# Side-chain replacements in an antibody Fv against a Pseudomonas anti-anti-sigma factor

The target was an anti-anti-sigma factor from Pseudomonas, with the sequence: MIAAESQNGVTRMAVQGEMTIYTAAELAAAWRPWLANPQSWELDLTQVPEMDGAGLQLLLLAQRELSAAGVALSLLATSPAVEQVLELCRLNSHFQGQHRA

The starting Fv, numbered sequentially along each of VH and VL, was: VH: EVQLVESGAEVKKPGSSVKVSCKASGDNFLIYAISWVRQAPGQGLEWMGGIEPFSGRTNYAQKFQGRVTITADESTSTAYMELSSLRSEDTAVYYCARAGIGFGEGGVLFYVMDVWGQGTTVTVSS VL: QSALTQPASVSGSLGQSVTISCTGSSSDIGGYNAVSWYQQHPGKAPNLMIYDTKRASGVSNRFSGSKSGNTASLTISGLQAEDEADYYCSSFIDGLAAVFGGGTKLTVL

Folding the sequences together gives this model.
Amino acid sequence: MIAAESQNGVTRMAVQGEMTIYTAAELAAAWRPWLANPQSWELDLTQVPEMDGAGLQLLLLAQRELSAAGVALSLLATSPAVEQVLELCRLNSHFQGQHRA
Amino acid sequence: EVQLVESGAEVKKPGSSVKVSCKASGDNFLIYAISWVRQAPGQGLEWMGGIEPFSGRTNYAQKFQGRVTITADESTSTAYMELSSLRSEDTAVYYCARAGIGFGEGGVLFYVMDVWGQGTTVTVSS
Amino acid sequence: QSALTQPASVSGSLGQSVTISCTGSSSDIGGYNAVSWYQQHPGKAPNLMIYDTKRASGVSNRFSGSKSGNTASLTISGLQAEDEADYYCSSFIDGLAAVFGGGTKLTVL
């Protein structure tokens, strides 16, 4: 589930729930309208209690789509679960933005 | 250049078990799911099960439920499929394949087996 | 749960075009969105050719994928002898579970 709003050329989006191989398709469907005419995304992942490799792939795919449209994806904040995935895959600094530890 | 390298051919007796390995070379073992697909002589491809290596989550085809166990060892970048209570009908080539995701037409998510192992022949003699 | 249905065989002469169909229920193709196509030569592992309607890296532009309603199609133009192989359509039910069509043997005459 997501909550998203756009203001001044930026989409702020919060994700609530796990980002895993079982939820990726549902999350992607929810993201689809926001990828169609994208603005830069600022993601709040503080309410993501679990992430696996599929969740990470989805982030990378969204970043690629946004980059192709000339805009960026950044992480405003991450949960401990998200931080762990990024660290284990050596992507701690890959996404622009601020991590709130 | 991810490659999946499977263990060598096996000859087994009915009632025994077999454990096939699938070693991933290259980066990002934790990112991709691994599927196991078999093919009996002259037959089509049959999905057996899969694992998400980071979480350890598995799903098995109902036909194999109770006989198949799929595991992953991140320290060696290796997935395993163990099939127990072997019968002559289990004679097949066993493939591992990595499953990736992408966006298809209209932004719809898809999963695809983009890298395959070379296959492991398991022969169950009666 | 519905299966993916393919013709058992198709044939065409060198230089012709052939189309292989893959039909499922609305919950299989319409609900699971993308069908992938795999080519398998005898004694070899399957090789990804098409995902949804896009060619996999390194696949000849003679191969194309399309979909309409509950049917996905693989079209091979300019048939060559090397195209003689088995072709499978596949779809994922979820992130881990997949189904395969029964396979289609392509014979190049």

All structures and binding outcomes described here were computed rather than measured.

## VH Gly106Glu

Where VH Gly106Glu was made, the binder's predicted affinity was roughly preserved. This CDR-H3 glycine had only grazed target Arg32, whereas the glutamate formed a backbone hydrogen bond to it. No salt bridge appeared, which may explain why the added charge brought little. The starting design remained the current lead.

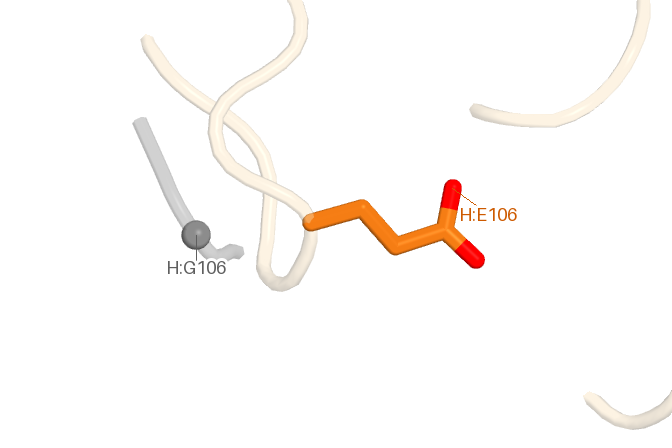
VH Gly106Glu is shown with the old side chain gray and the new one orange; target residues, blue in the close-ups, were too distant to draw here. Dashes in these pictures mark polar contacts in a single prediction; the discussion ignores those that don't recur across predictions.

## VH Arg57Ile and VH Gly100Asn

For the binder carrying VH Arg57Ile and VH Gly100Asn, the modelled association was strongly disfavored relative to the current lead. In CDR-H2, Arg57 had formed salt bridges with target Glu18 and Glu50 and rested against Tyr22, while Gly100 in CDR-H3 had brushed target Gln57. The variant could not be placed reliably. Lost charge pairing or crowding at the glycine could each have been responsible, and neither replacement was kept.

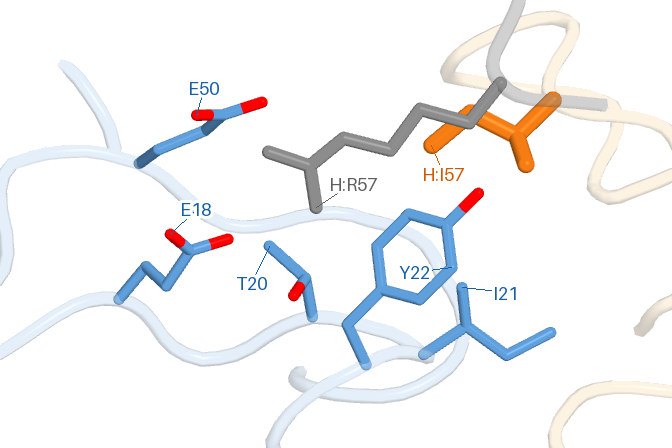
VH Arg57Ile is shown with target Glu18, Tyr22 and Glu50.

## VH Ile31His

With VH Ile31His applied, binding was predicted to be reduced. The CDR-H1 isoleucine had lain against the helical target residues Leu56 and Gln57, with a backbone hydrogen bond to the latter. Histidine gave no dependable binding geometry, possibly because a polar ring substituted poorly for an aliphatic side chain beside leucine. Isoleucine was retained.

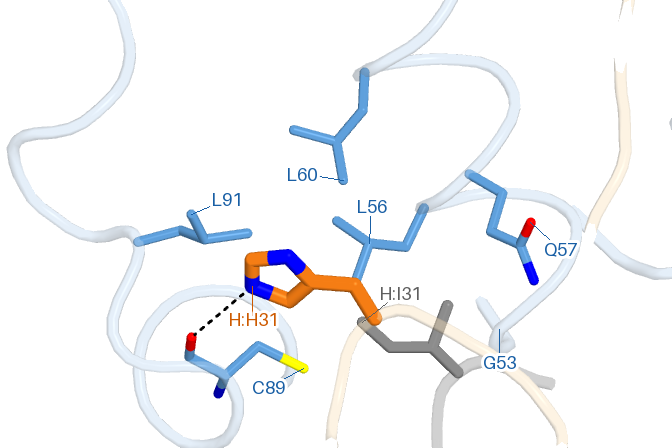
VH Ile31His is shown with target Leu56, Gln57 and Cys89.

## VH Ile101Leu

With VH Ile101Leu, the binder appeared in the prediction to bind more tightly. This CDR-H3 position kept its packing and backbone hydrogen bond with target Gln57, but exchanged contacts with target Leu58 and Leu61 for contact with Ala54. Leucine branches farther from the backbone than its isomer, so a better fit of shape to the helix was a plausible cause. The variant became the current lead.

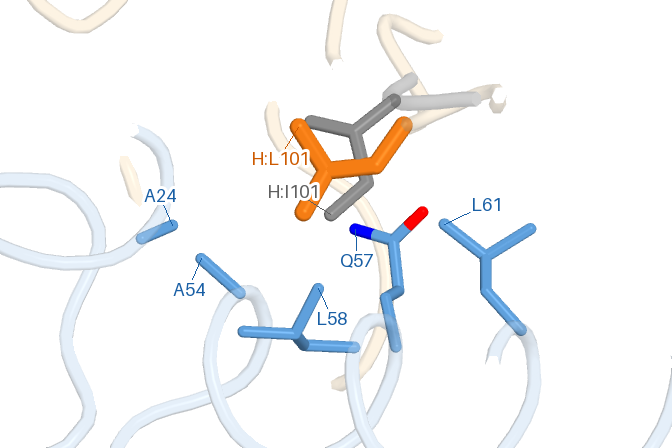
VH Ile101Leu is shown with target Ala54, Gln57, Leu58 and Leu61.

## VH Glu52Trp and VL Gly95Tyr

As far as predicted binding went, VH Glu52Trp with VL Gly95Tyr was highly detrimental. Glu52 in CDR-H2 had contacted target Ile21 and Asp52 and, despite the like charge nearby, hydrogen bonded to the backbone of target Gly53. Gly95 in CDR-L3 had lightly touched target Ile21. No credible complex emerged, suggesting that one or both aromatic rings were too bulky for these target loops. The pair was discarded.

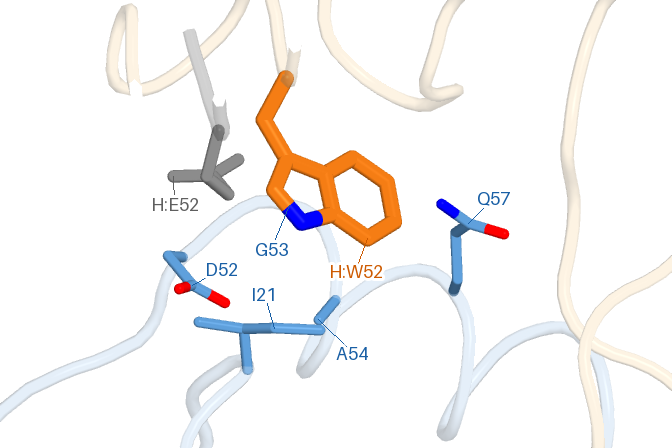
VH Glu52Trp is shown with target Ile21, Asp52 and Gly53.

## VH Leu101Val

Where VH Leu101Val was made, the computed affinity fell steeply. Leucine had met target Ala54 and Gln57, with a backbone hydrogen bond to Gln57, but the valine variant had no well-defined placement. Valine is beta-branched like the original isoleucine and also smaller, so it may have combined a less suitable shape with insufficient reach. Leucine stayed.

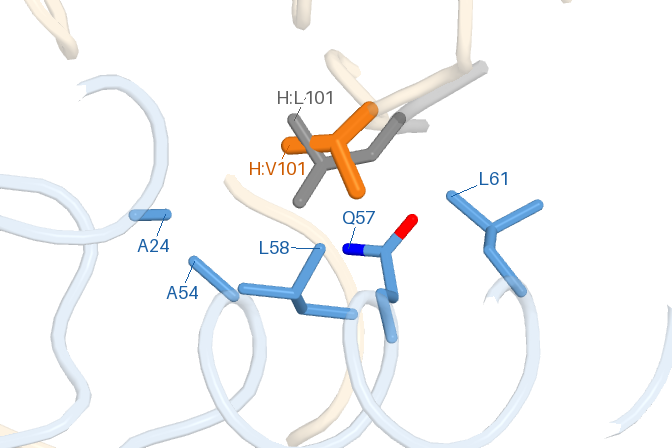
VH Leu101Val is shown with target Ala54, Gln57 and Leu58.

## VH Asn28Thr

For the binder carrying VH Asn28Thr, the predicted association was disfavored relative to the current lead. The CDR-H1 asparagine had leaned on target Cys89, whereas threonine held no consistent contact with the target. Its shorter, branched side chain probably could not span the same gap, and the replacement was dropped.

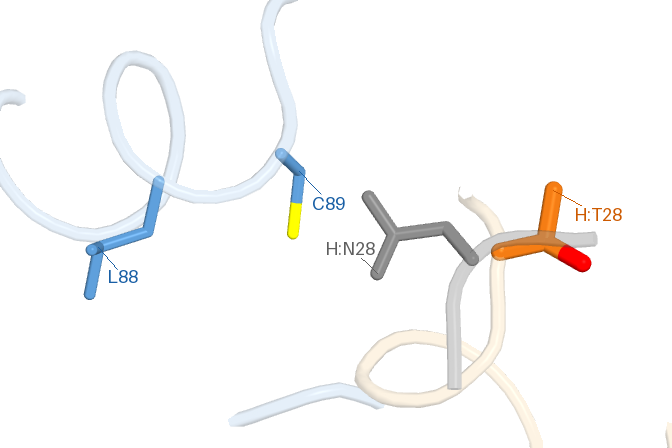
VH Asn28Thr is shown with target Leu88 and Cys89.

## VL Leu96Thr

With VL Leu96Thr applied, binding was expected to be greatly reduced. Leu96 in CDR-L3 had covered the target loop residue Ile21, providing the principal VL contact. The threonine variant could not be positioned with confidence and was rejected. A smaller, hydroxyl-bearing side chain presumably shielded this hydrophobic spot less well.

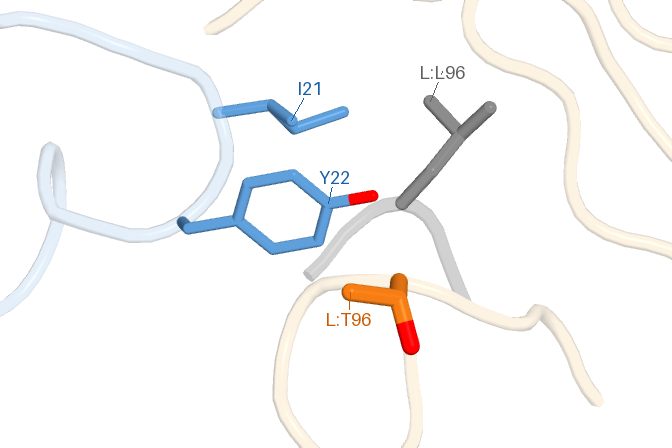
VL Leu96Thr is shown with target Ile21 and Tyr22.

## VH Phe103Leu

With VH Phe103Leu, the modelled binder appeared to hold the target less tightly. The CDR-H3 phenylalanine had spanned a helical surface formed by target Leu35, Leu58, Leu61 and Glu65. Leucine still met Leu61 and Glu65 but lost Leu35 and Leu58. This patch seemed to need the ring's size and shape as well as its hydrophobicity, and phenylalanine was kept.

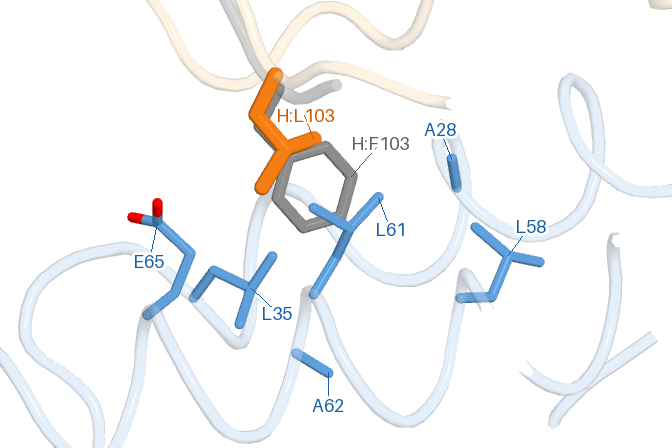
VH Phe103Leu is shown with target Leu35, Leu58, Leu61 and Glu65.

## VH Arg57Lys and VH Leu101Glu

In terms of computed binding, VH Arg57Lys with VH Leu101Glu was detrimental. Although still positive, lysine kept neither the arginine's salt bridges to target Glu18 and Glu50, its hydrogen bond to Thr20, nor its packing against Tyr22. VH Glu101 retained the backbone hydrogen bond to target Gln57, but left Ala54 for Leu60 and a salt bridge with Arg64. The Fv also sat differently on the target, and the cost could not be assigned to either replacement. Both were set aside.

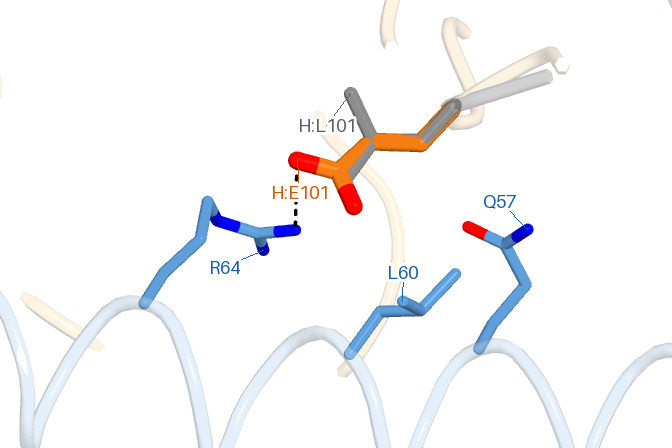
VH Leu101Glu is shown with target Gln57, Leu60 and Arg64, with the old binder superposed on the new pose.

## VH Gly102Lys

Where VH Gly102Lys was made, the predicted affinity climbed. Glycine and lysine alike made only glancing contact with target Leu61, so the contacts did not explain the gain. Replacing a glycine can restrict a loop's flexibility, although such an effect on CDR-H3 remained conjecture. This variant, which also carried VH Leu101, became the current lead.

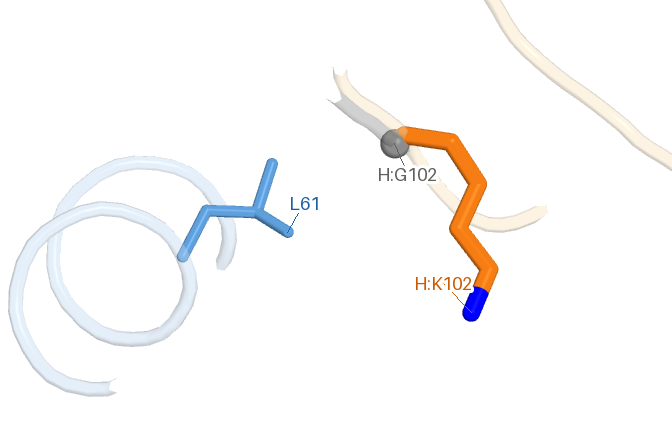
VH Gly102Lys is shown with target Leu61.

## VH Leu101Pro and VH Tyr111Phe

For the binder carrying VH Leu101Pro and VH Tyr111Phe, the computed association was less favorable than for the current lead. Proline touched target Gln57 and Leu61 but gave up Ala54 and the backbone hydrogen bond to Gln57, perhaps because it constrains the backbone and lacks an amide hydrogen. Farther along CDR-H3, phenylalanine kept the tyrosine's contact with target Ile21 and added Ala54. The round did not separate their effects, and neither was carried forward.

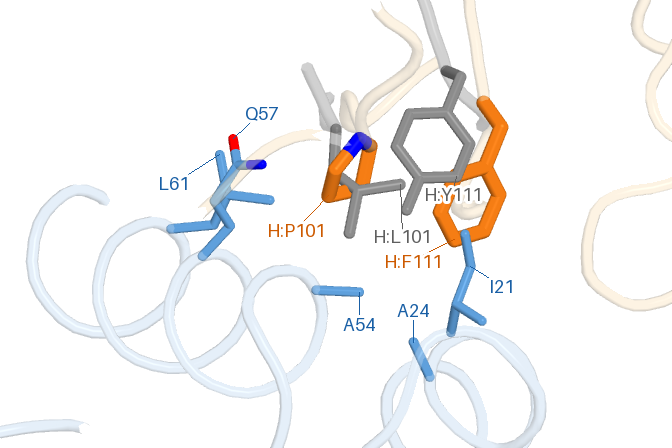
VH Leu101Pro and VH Tyr111Phe are shown with target Ile21, Ala54, Gln57 and Leu61.

## VH Ile31Asn and VH Arg57Tyr

With VH Ile31Asn and VH Arg57Tyr applied, predicted binding was sharply reduced. In the current lead, VH Ile31 met target Leu56, Gln57 and Cys89, while VH Arg57 lay against target Tyr22 and paired with Glu50. The variant yielded no trustworthy complex and was not kept. Loss of hydrophobic surface in CDR-H1, of positive charge in CDR-H2, or of both may have been the cause.

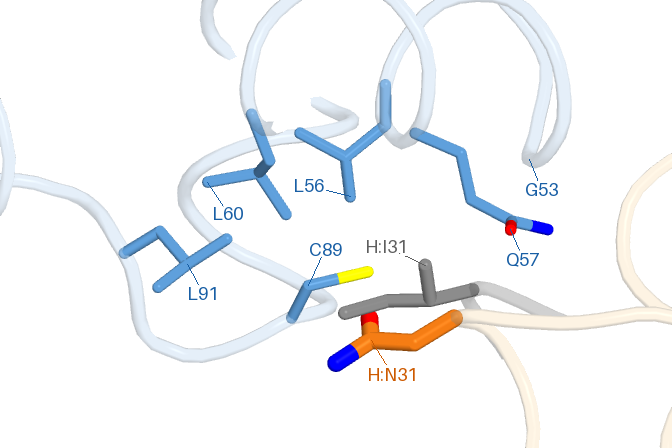
VH Ile31Asn is shown with target Leu56, Gln57 and Cys89.

## VH Phe103Met and VL Gly95Ala

With VH Phe103Met and VL Gly95Ala, the binder was predicted to bind far less tightly. Methionine reached target Leu35 and Glu65 but lost Leu58 and Leu61, while alanine pressed against target Ile21, which glycine had only skimmed.

The rest of CDR-H3 adjusted as well. VH Leu101 moved from target Ala54 to Leu58 and Leu61, VH Val108 met target Arg32, and VH Leu109 lost target Ala24 and Ala25. Either replacement might have unsettled the loop's fit, and the current lead was unchanged.

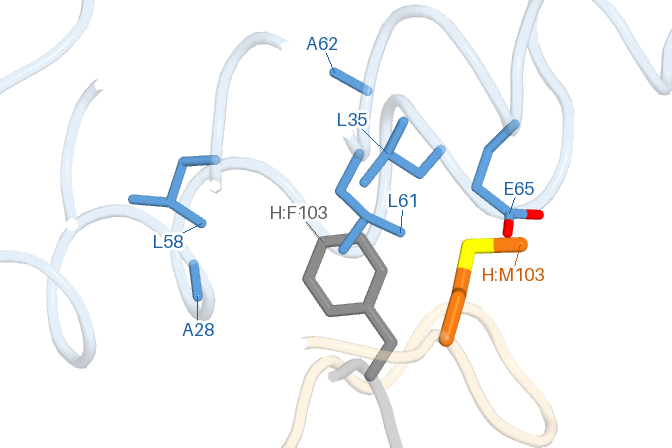
VH Phe103Met is shown with target Leu35, Leu58, Leu61 and Glu65.

## VH Leu30His and VH Ile31Thr

As far as modelled binding went, VH Leu30His with VH Ile31Thr was unfavorable. The leucine had packed against target Leu88, whereas histidine merely brushed Gly53, Leu88 and Cys89. Threonine preserved the packing and backbone hydrogen bond with target Gln57 but lost Leu56 and Cys89. Both replacements thinned the nonpolar contacts of CDR-H1, a likely reason for their joint result, and neither was retained.

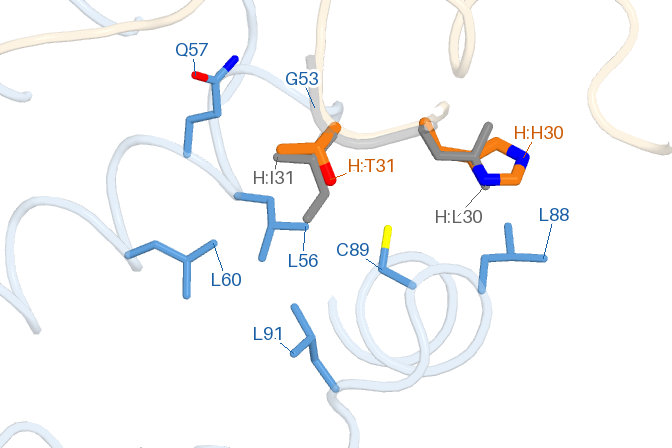
VH Leu30His and VH Ile31Thr are shown with target Leu56, Gln57, Leu88 and Cys89.

## VH Glu52Thr

Where VH Glu52Thr was made, the expected affinity dropped by a large margin. The replacement removed a negative charge close to target Asp52, but also the hydrogen bond to the backbone of target Gly53. The Fv shifted, bringing threonine against target Glu65. VH Ile31 lost target Leu56, VH Phe54 lost target Leu88, and VH Leu109 lost target Ala25. Glutamate, which was kept, seemed to help position the binder enough to outweigh any repulsion.

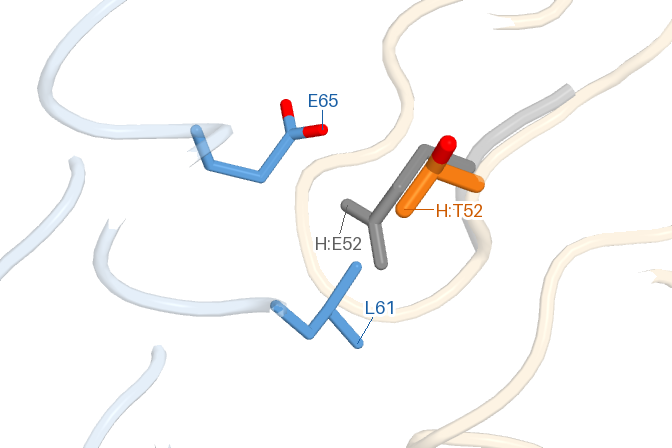
VH Glu52Thr is shown with target Leu61 and Glu65, with the old binder superposed on the new pose.

## VH Ala99Ile and VH Tyr111Leu

For the binder carrying VH Ala99Ile and VH Tyr111Leu, the predicted association was strongly favored over the current lead. Alanine had scarcely reached target Gln57, whereas isoleucine made a backbone hydrogen bond to it and packed against target Ile21. Leucine maintained the tyrosine's contact with Ile21. Elsewhere, VL Leu96 gained target Tyr22, although VH Ile31 lost target Leu56 and VH Glu52 lost its hydrogen bond to target Gly53.

Enlarging one side of the CDR-H3 base while trimming the other may have fitted aliphatic side chains more closely around target Ile21, but neither replacement was tested alone. The variant became the current lead.

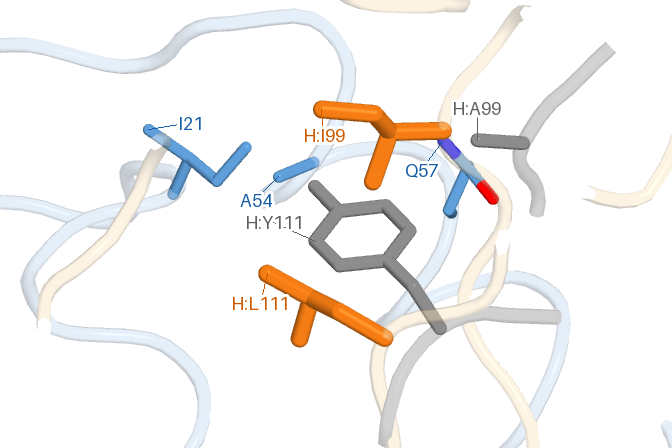
VH Ala99Ile and VH Tyr111Leu are shown with target Ile21, Ala54 and Gln57.

## VH Leu101His

With VH Leu101His applied, computed binding was severely reduced. Histidine preserved the contacts with target Ala54 and Gln57, including the backbone hydrogen bond, and formed a further hydrogen bond to Gln57. However, VH Ile99 lost target Ile21 and VL Leu96 lost target Tyr22. The new polar interaction apparently did not repay the disturbed packing, and leucine was retained.

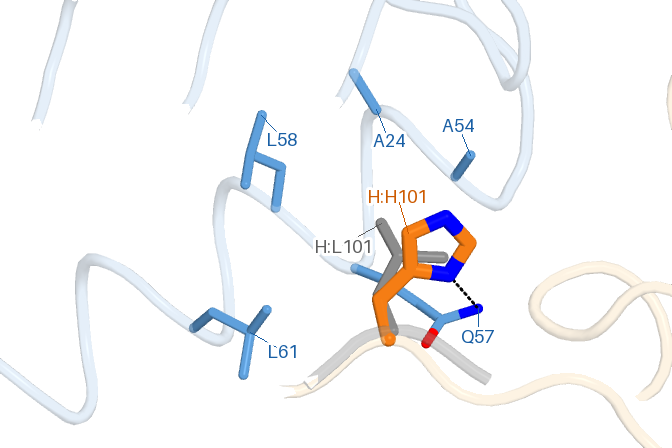
VH Leu101His is shown with target Ala54, Gln57 and Leu58.

## The design with VH Ala99Ile, Ile101Leu, Gly102Lys and Tyr111Leu

The best design of the series differed from the start by these CDR-H3 replacements. It was predicted to bind far better, and its interface was modelled with confidence. Its sequence was: VH: EVQLVESGAEVKKPGSSVKVSCKASGDNFLIYAISWVRQAPGQGLEWMGGIEPFSGRTNYAQKFQGRVTITADESTSTAYMELSSLRSEDTAVYYCARIGLKFGEGGVLFLVMDVWGQGTTVTVSS VL: QSALTQPASVSGSLGQSVTISCTGSSSDIGGYNAVSWYQQHPGKAPNLMIYDTKRASGVSNRFSGSKSGNTASLTISGLQAEDEADYYCSSFIDGLAAVFGGGTKLTVL

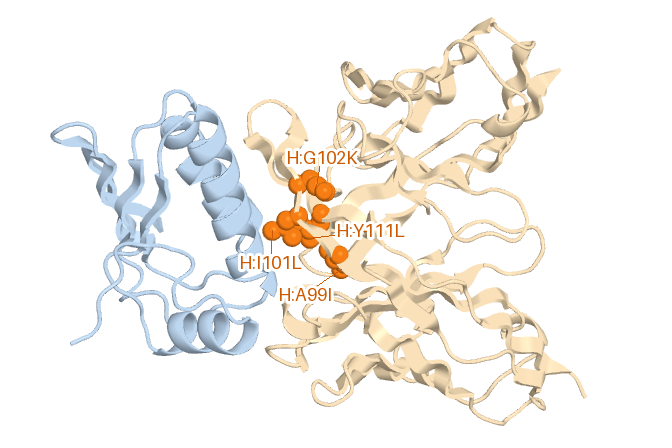
The whole final complex is shown with the target pale blue, the binder pale orange and the side chains that differ from the start as orange spheres.

## What the predictions favored

The predictions favored hydrophobic side chains of closely matched shape. Around target Ile21, these were the aliphatic VH Ile99, VH Leu111 and VL Leu96. Against target Ala54 and Gln57, leucine at VH 101 outperformed isoleucine, valine and histidine, and Gln57 also received backbone hydrogen bonds from VH 31, 99 and 101. The patch of target Leu35, Leu58 and Leu61 was best served by the aromatic VH Phe103. Lysine was preferred to glycine at VH 102, without an evident contact to account for it.

Outside CDR3, the preferred design kept VH Asn28 beside target Cys89, nonpolar residues at VH 30 and 31, and VH Glu52 despite its proximity to target Asp52. VH Arg57 also seemed worth keeping, although it was only replaced alongside other residues and ultimately contacted target Tyr22 without its earlier salt bridges. VH Tyr32, Phe54 and Leu109 contributed packing but were never varied, while VH 106 accepted either glycine or glutamate.

The predictions argued against shortening the side chains at VH 52, VH 101 and VH 103, and against polar replacements at VH 31, VH 101 and VL 96. Proline or glutamate at VH 101 and larger residues at VL 95 were suspect, though only from paired replacements. Neither an added hydrogen bond nor a relieved charge repulsion improved predicted binding when the surrounding packing was lost.